# Mutating a nanobody against TsaE

The target was the tRNA threonylcarbamoyladenosine biosynthesis protein TsaE, from an unclassified member of the Parcubacteria group.

Target sequence: MITRSPAETRAAGQAFARQLQAGDVVLLEGPLGSGKTLFVQGIAEGLGASALVTSPSFVLLQEYPLSAERVLRHLDLYRLHDPTVDLDRLGLPELLADPQAITVVEWADRMPVEALAKESRRVHVRFEHGQRENERTLDIDRPQ

Starting nanobody (the binder), numbered sequentially along the chain: EVQLVESGGGLVQAGGSLRLSCVASGISISDHIMAWYRQPPGNERDWVATIAGEIKIYADSVKGRFTVSRDNAKNTLYLQMNSLEPEDTATYYCWDFDTDIWGQGTLVTVSS

Folding the sequences together gives this model.
């Protein structure tokens, strides 16, 4: 799909959130400034999170309570020195396997394939700059 | 010099509790990602818990029994260990991800 403004990218995230279930891992890939954090803001809004989402790049991980026992987790792998080692050293595979969480991962192309269980329900979203300055291309690959 | 110093280890009977402390000096740990590890006798080091901001992650073997916390005013990381089992016997280390510095360790022995 193509979005033509920050508002459209945020709205795309909000619409996408309706398809998410507890246990889902959303893998966001794309260059700096491609709209990943705006899309996560949309997801959080669509799930009914009560707090404004900001980039967790300097803190690695943020958590937003949802209704009942669910939680939205926003993980940003930008800060990791070497994700192939650091993910295990920090226990992040255990966090990614939480069946009560919806986890959104920015910079997911830094994550080793082994970090997710083979049976995990995952969705890939690839961001690219479009042909025009305000355009973004979002490619959403559903699990199956 | 930057140092992490663990304390609070000792001998405890199964079912008991201990609280470990890790005092940092030479740095502020208030915004750091930190973890507890343990090394059972004759075994490799195992991850126990991670704290990042408000987020706390635990190994399955300690969930519901151990709690990691941080007191920024005291520049100290804690590990509260409840319902201790003989399998929890190990040297416990704190680790600061941001500086890659380890403490010297504190020995915990859980007897039957």
């Amino acid at each position: 799909m193509i979005t033509r403004s920050p508002a459209e990218t945020r709205a795309a995230g909000q619409a996408f959130a309706r398809q998410l279930q507890a246990g889902d891992v959303v893998l966001l890939e794309g260059p700096l400034g491609s709209g990943k954090t705006l899309f996560v803001q949309g997801i959080a809004e669509g799930l009914g999170a009560s707090a404004l989402v900001t980039s967790p790049s300097f803190v690695l991980l943020q958590e937003y309570p949802l209704s009942a026992e669910r939680v939205l987790r926003h993980l940003d792998l930008y800060r990791l020195h070497d994700p192939t080692v650091d993910l295990d050293r920090l226990g992040l595979p255990e966090l990614l396997a939480d069946p009560q969480a919806i986890t959104v991962v920015e910079w997911a192309d830094r994550m080793p394939v082994e970090a997710l269980a083979k049976e995990s329900r995952r969705v890939h979203v690839r961001f690219e700059h479009g042909q025009r300055e305000n355009e973004r291309t979002l490619d959403i690959d559903r699990p199956q | 010099e930057v140092q992490l110093v663990e304390s609070g280890g000792g001998l405890v009977q199964a079912g008991g509790s201990l609280r470990l402390s890790c005092v940092a000096s030479g740095i502020s740990i208030s915004d750091h990602i930190m973890a507890w590890y343990r090394q059972p006798p004759g075994n490799e080091r195992d991850w126990v818990a991670t704290i990042a901001g408000e987020i706390k992650i635990y190994a399955d073997s300690v969930k519901g029994r151990f709690t990691v916390s941080r007191d920024n005013a005291k520049n100290t990381l804690y590990l509260q260990m409840n319902s201790l089992e003989p399998e929890d016997t190990a040297t416990y280390y704190c680790w600061d991800f941001d500086t890659d510095i380890w403490g010297q360790g504190t020995l915990v022995t859980v007897s039957s």

All structures and binding effects described here were computed rather than measured.

## Trial 1: I33E, A52M, W95Q, D100Q

These mutations, placed in the starting design, shifted predicted binding sharply downward. No reliable pose emerged. Previously, binder I33 (CDR1) and W95 (CDR3) had packed against target L90, A52 (CDR2) had grazed target V59, and D100 (CDR3) had paired with target R89. Polar groups beside a leucine were plausibly costly, but no mutation could be singled out.

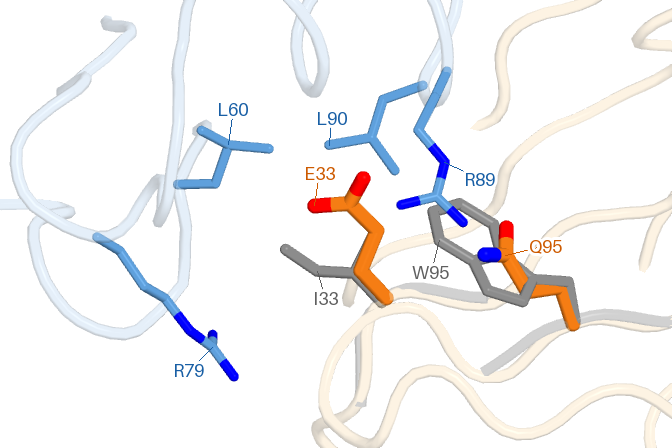
I33E and W95Q overlaid on the earlier pose near target L60, R89 and L90, with old side chains gray, new ones orange and target residues blue. Here and below, any dashes link polar atoms that lie close in one sampled model; a bond that most other predictions lack is treated as absent in the text.

## Trial 2: D100A

By the model's reckoning, D100A was a much weaker binder than the starting design. Aspartate had formed a salt bridge with target R89, whereas alanine made no lasting contact. Losing the charge pair may have contributed, though one substitution could not establish that the bridge was essential.

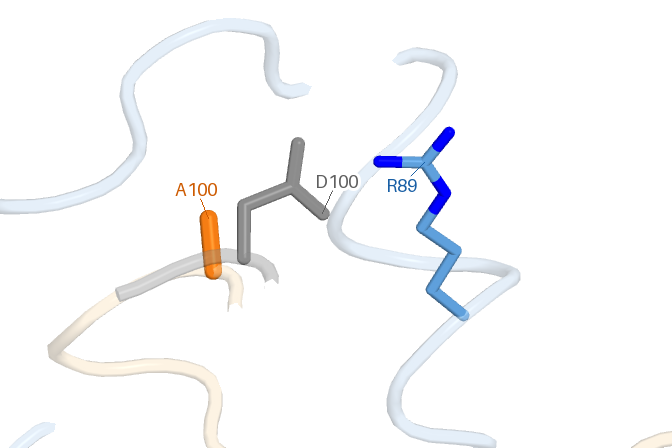
D100A beside target R89.

## Trial 3: I55V, F97Y, D98K

Bearing these substitutions, the binder was predicted to bind more strongly, and it became the best design so far. In CDR3, Y97 kept phenylalanine's packing against target L80, D86 and L90 and added hydrogen bonds to D86 and the H81 backbone, as its hydroxyl allowed. Binder V55 (CDR2) touched target Q62 as well as L61 and E63, while K98 gave up a salt bridge to target R79. The individual contributions remained unresolved.

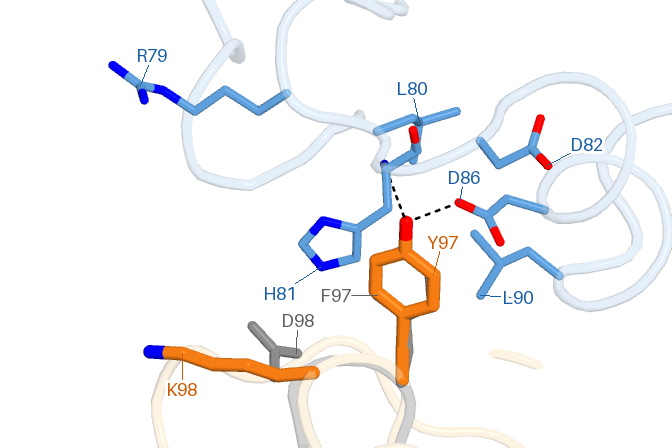
F97Y and D98K near target R79, H81, D86 and L90.

## Trial 4: Y97S

Y97S, introduced into the best design so far, greatly weakened predicted binding and left no dependable pose. Serine retained a hydroxyl but was probably too short to reach target H81 and D86 or to cover L80 and L90 as the ring had.

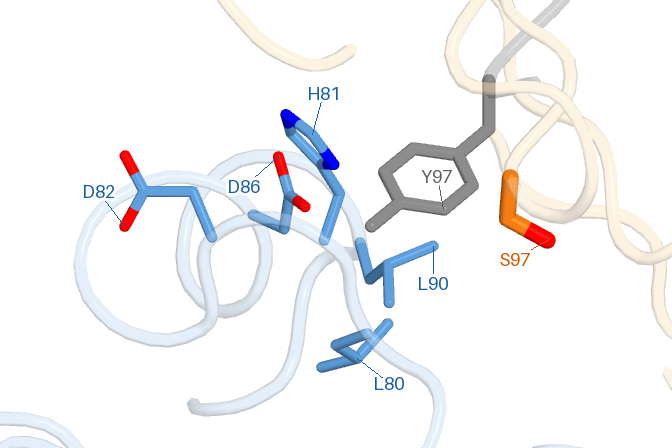
Y97S near target L80, H81, D86 and L90.

## Trial 5: A52V

The model rated A52V a stronger binder than the best design so far, and it was carried forward. Alanine had only brushed target V59 and L61, whereas valine packed against L60 and L61. The extra nonpolar bulk apparently suited these leucines, even though binder D60 now lay near the like-charged target E94.

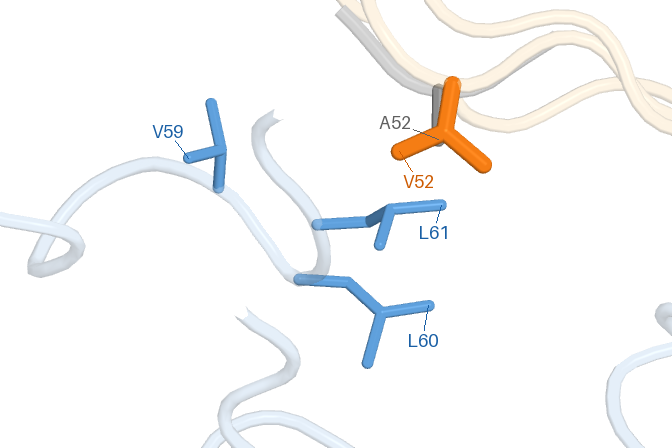
A52V beside target V59, L60 and L61.

## Trial 6: I33V, T50I, I57E

With these substitutions, the binder was expected to bind far less strongly, and its pose was uncertain. Binder I33 had packed against target L60 and L90, T50 (CDR2) had hydrogen-bonded to the L90 backbone, and I57 (CDR2) had rested on target L95. Removing a hydroxyl or putting charge beside a leucine could each have hurt.

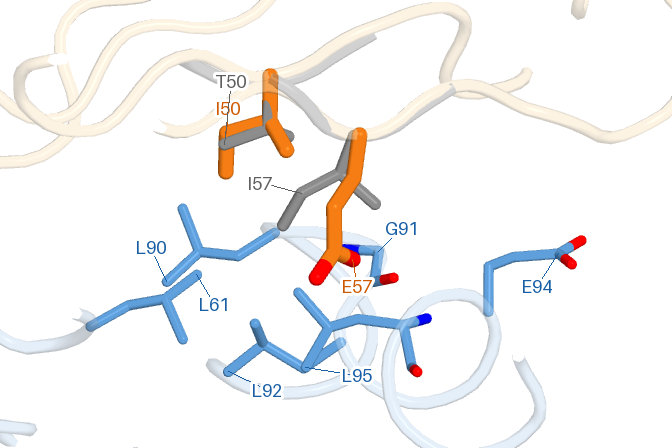
I57E and T50I overlaid on the earlier pose near target L90, E94 and L95.

## Trial 7: V55I, K56T, I57W, Y58R

Together, these CDR2 mutations shifted predicted binding favorably, and the variant became the best design so far. Isoleucine 57 had reached only target L95. Tryptophan packed against L61, G91, L92 and L95 and hydrogen-bonded to the backbone of L90 and G91, a fitting use of a broad ring with an NH group.

Binder I55 touched target L61, Q62 and E63, while V52 eased away from L61. Position 56 still made no lasting contact, and 58 still only skimmed target E94. The contacts pointed toward W57, although it was not tested alone.

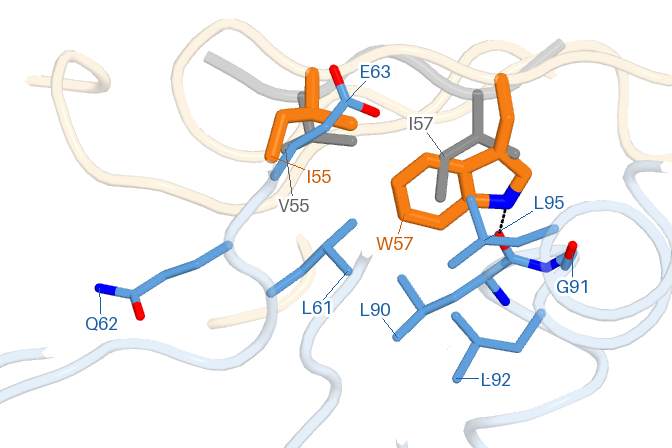
I57W and V55I near target L61, E63, G91, L92 and L95.

## Trial 8: I33V, I55L, W57M, Y97W

By the model's estimate, this variant was a much weaker binder than the best design so far, and it had no trustworthy pose. All the replacements were hydrophobic, but methionine lacked the ring NH of binder W57, and tryptophan lacked the hydroxyl of Y97. Shape and hydrogen bonding may therefore have mattered beyond hydrophobicity.

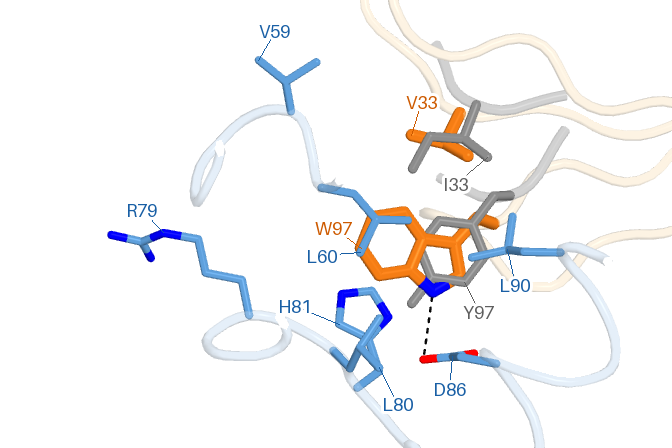
Y97W and I33V near target L60, H81, D86 and L90.

## Trial 9: I55E

Carrying I55E, the binder was predicted to bind less strongly. Glutamate still packed against target L61 and E63 but lost Q62 and brought its negative charge close to E63. Repulsion was a likely cause.

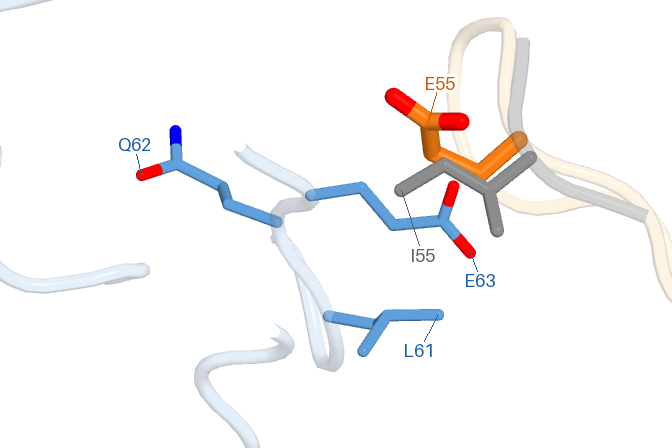
I55E beside target L61, Q62 and E63.

## Trial 10: D100G

D100G, placed in the best design so far, left predicted binding about where it was and was not adopted. The salt bridge to target R89 disappeared, as did the packing of binder W95 against target L90. The bridge thus seemed dispensable here. The contacts did not explain the contrast with D100A, which had been tested in a different background.

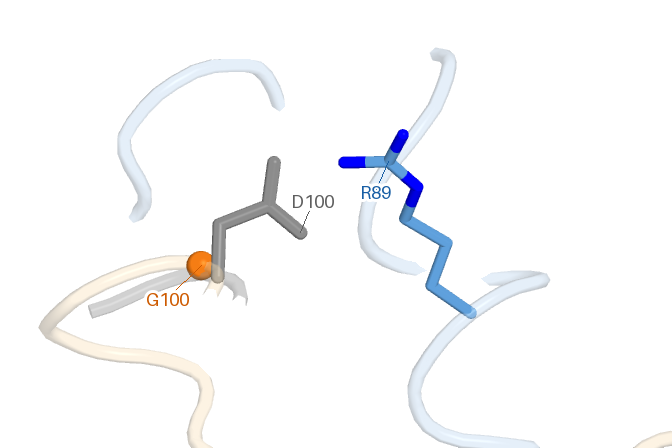
D100G beside target R89.

## Trial 11: T50F

The model judged T50F a far weaker binder than the best design so far. Phenylalanine still packed against target L90 but could not supply threonine's hydrogen bond to its backbone. Binder I33 also lost L90, and W57 lost its packing and hydrogen bond with target G91, suggesting that the ring crowded its neighbors.

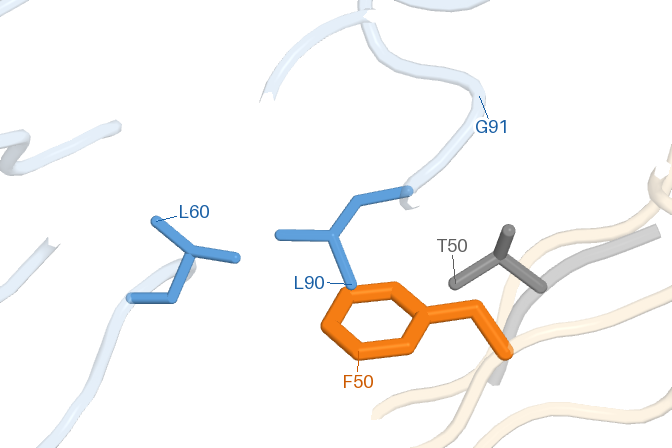
T50F near target L60, L90 and G91.

## Trial 12: I55V, W57I, Y97F

Bearing these reversions, the binder was expected to bind less strongly. Binder V55 lost target Q62, and I57 retained only L61 and L95, without the backbone hydrogen bonds. F97 packed against target L80, D86 and L90 but made no hydrogen bonds, and framework Y37 stopped packing against target R89. The result was consistent with useful polar contacts from W57 and Y97, without separating them.

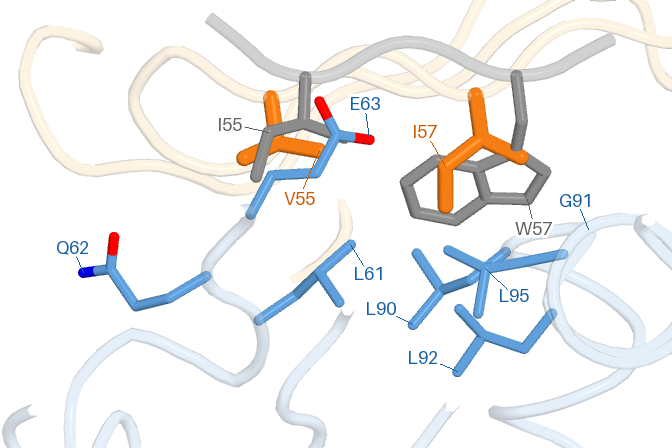
W57I and I55V near target L61, Q62, G91 and L95.

## Trial 13: V52T, W57I, Y97F

In the best design so far, these mutations shifted computed binding strongly downward. Positions 57 and 97 again lost their hydrogen bonds. Binder T52 gained one to the target V59 backbone, but I33 lost target L90 and I55 lost Q62. Binder D60 met target E94, making a backbone hydrogen bond but bringing like charges together. The new bonds apparently did not offset the losses.

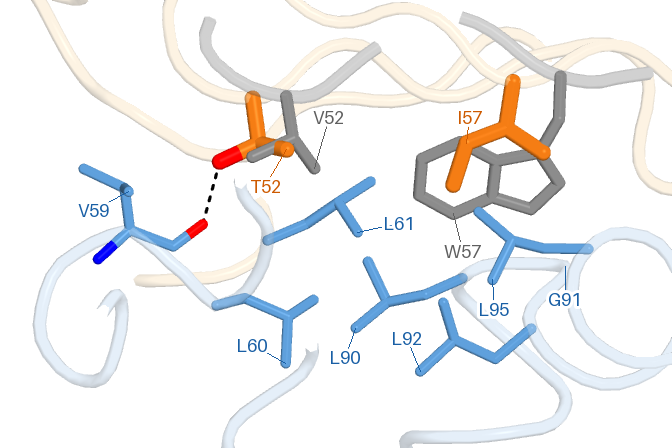
W57I and V52T near target V59, L61, G91 and L95.

## Trial 14: I55R, W57L, D100Q

By the model's reckoning, this variant bound much more weakly than the best design so far, and it could not be placed with confidence. Arginine at binder position 55 might have complemented target E63, but no such pairing was established. Leucine lacked the breadth and NH of W57, and glutamine lacked the charge that D100 had offered target R89.

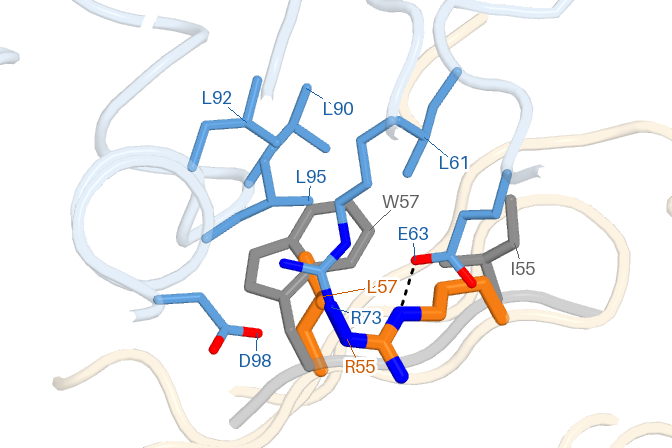
W57L and I55R near target L61, E63, L92 and L95.

## Trial 15: T50I, I55L, Y97S

With these substitutions, the binder was predicted to bind far less strongly, again without a reliable pose. Y97S had been damaging alone and might have sufficed. T50I also removed the hydroxyl facing the target L90 backbone, while the effect of I55L remained unknown.

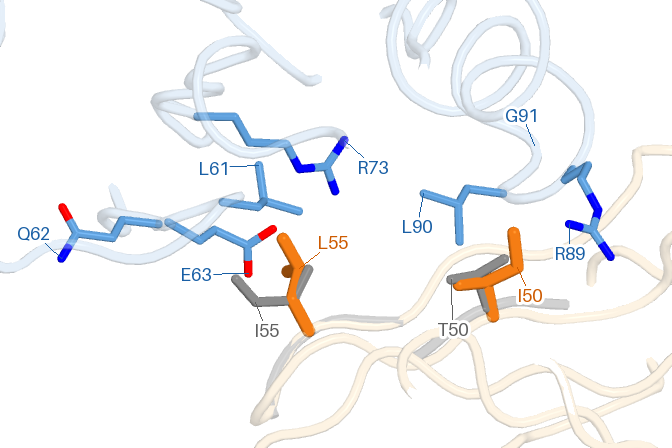
I55L and T50I overlaid on the earlier pose near target L61, E63 and L90.

## Trial 16: I33V, R58K, Y97K

These mutations, added to the best design so far, shifted predicted binding unfavorably. Binder K97 packed against target D86 and L90 and formed a salt bridge with D86, but lost the hydrogen bond to H81. The shorter V33 kept target L90 but lost L60, and K58 still only grazed E94. Neither the salt bridge nor new packing of binder W57 against L90 appeared to compensate.

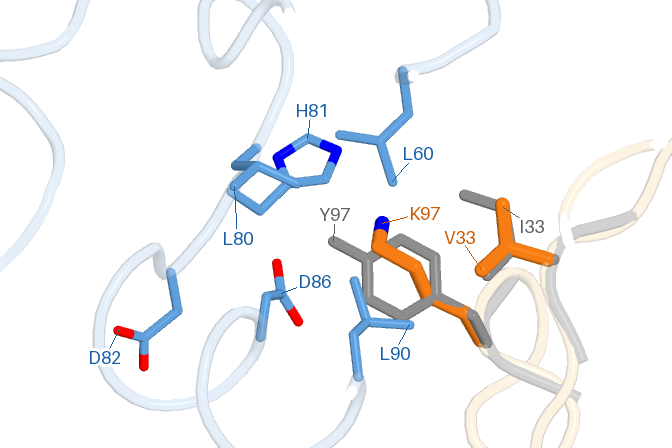
Y97K and I33V near target L60, H81, D86 and L90.

## Trial 17: T50S

The model rated T50S about as good a binder as the best design so far, which was retained. Serine kept the hydrogen bond to the target L90 backbone but lost threonine's packing. Binder W47 gained a hydrogen bond to that backbone, W57 packed against L90, and V52 against target L61. A small hydroxyl-bearing side chain seemed sufficient.

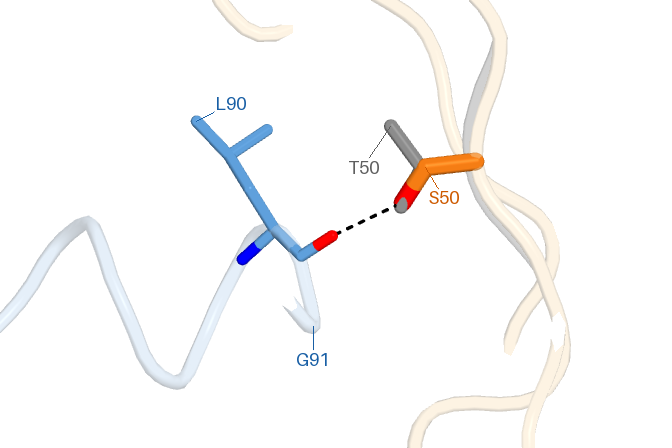
T50S beside target L90 and G91.

## Trial 18: V52I, I55M, W95F, Y97L

Bearing these substitutions, the binder was predicted to bind much less strongly. Binder I52 packed against target L60, M55 preserved isoleucine's contacts, and W47 gained a hydrogen bond to the L90 backbone. However, F95 kept target R89 while losing L90, and L97 packed without hydrogen bonding to H81 or D86. These CDR3 losses were plausible causes, though neither was isolated.

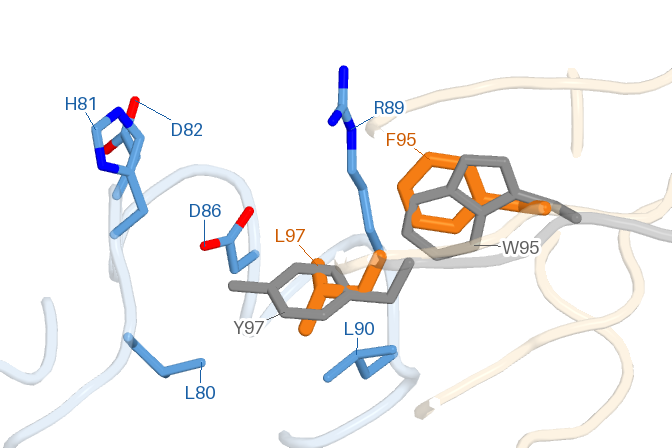
Y97L and W95F near target H81, D86, R89 and L90.

## The best design and what the target favored

The best design overall came from trial 7 and carried A52V, K56T, I57W, Y58R, F97Y and D98K. It had a confidently modelled interface and far better predicted binding than the start.

Final sequence: EVQLVESGGGLVQAGGSLRLSCVASGISISDHIMAWYRQPPGNERDWVATIVGEITWRADSVKGRFTVSRDNAKNTLYLQMNSLEPEDTATYYCWDYKTDIWGQGTLVTVSS

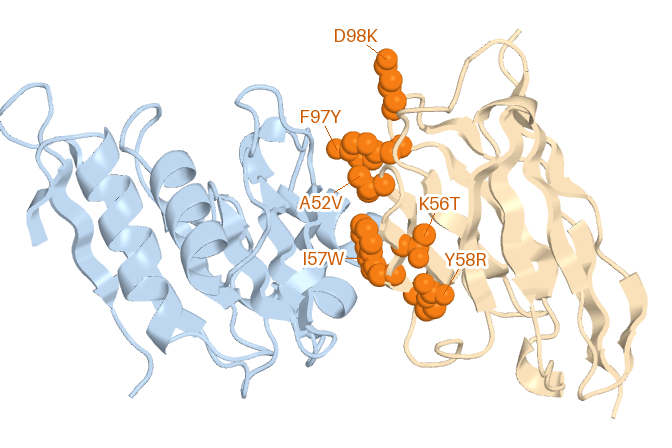
The final complex, with the target pale blue, the binder pale orange and the side chains that differ from the start as orange spheres.

The predictions favored a nonpolar surface around target L90, supplied by binder I33, W47, T50 and W95, with Y37 against neighboring R89. On either side, they favored aromatic residues that could also hydrogen-bond: W57 against the target's L90–L95 stretch, and Y97 reaching H81 and D86. Support for W57 came only from combined mutations.

Binder position 50 suited a small hydroxyl, either threonine or serine. Valine was preferred to alanine at 52, and the better designs had isoleucine or valine at 55. Evidence for needing D100 was mixed, while positions 56, 58 and 98 made little direct contact in the final design.

The predictions argued against a bulky ring at binder position 50, a negative charge at 55 beside target E63, and a short side chain at 97. Variants that traded W57 or Y97 for residues offering packing alone were consistently predicted to bind more weakly.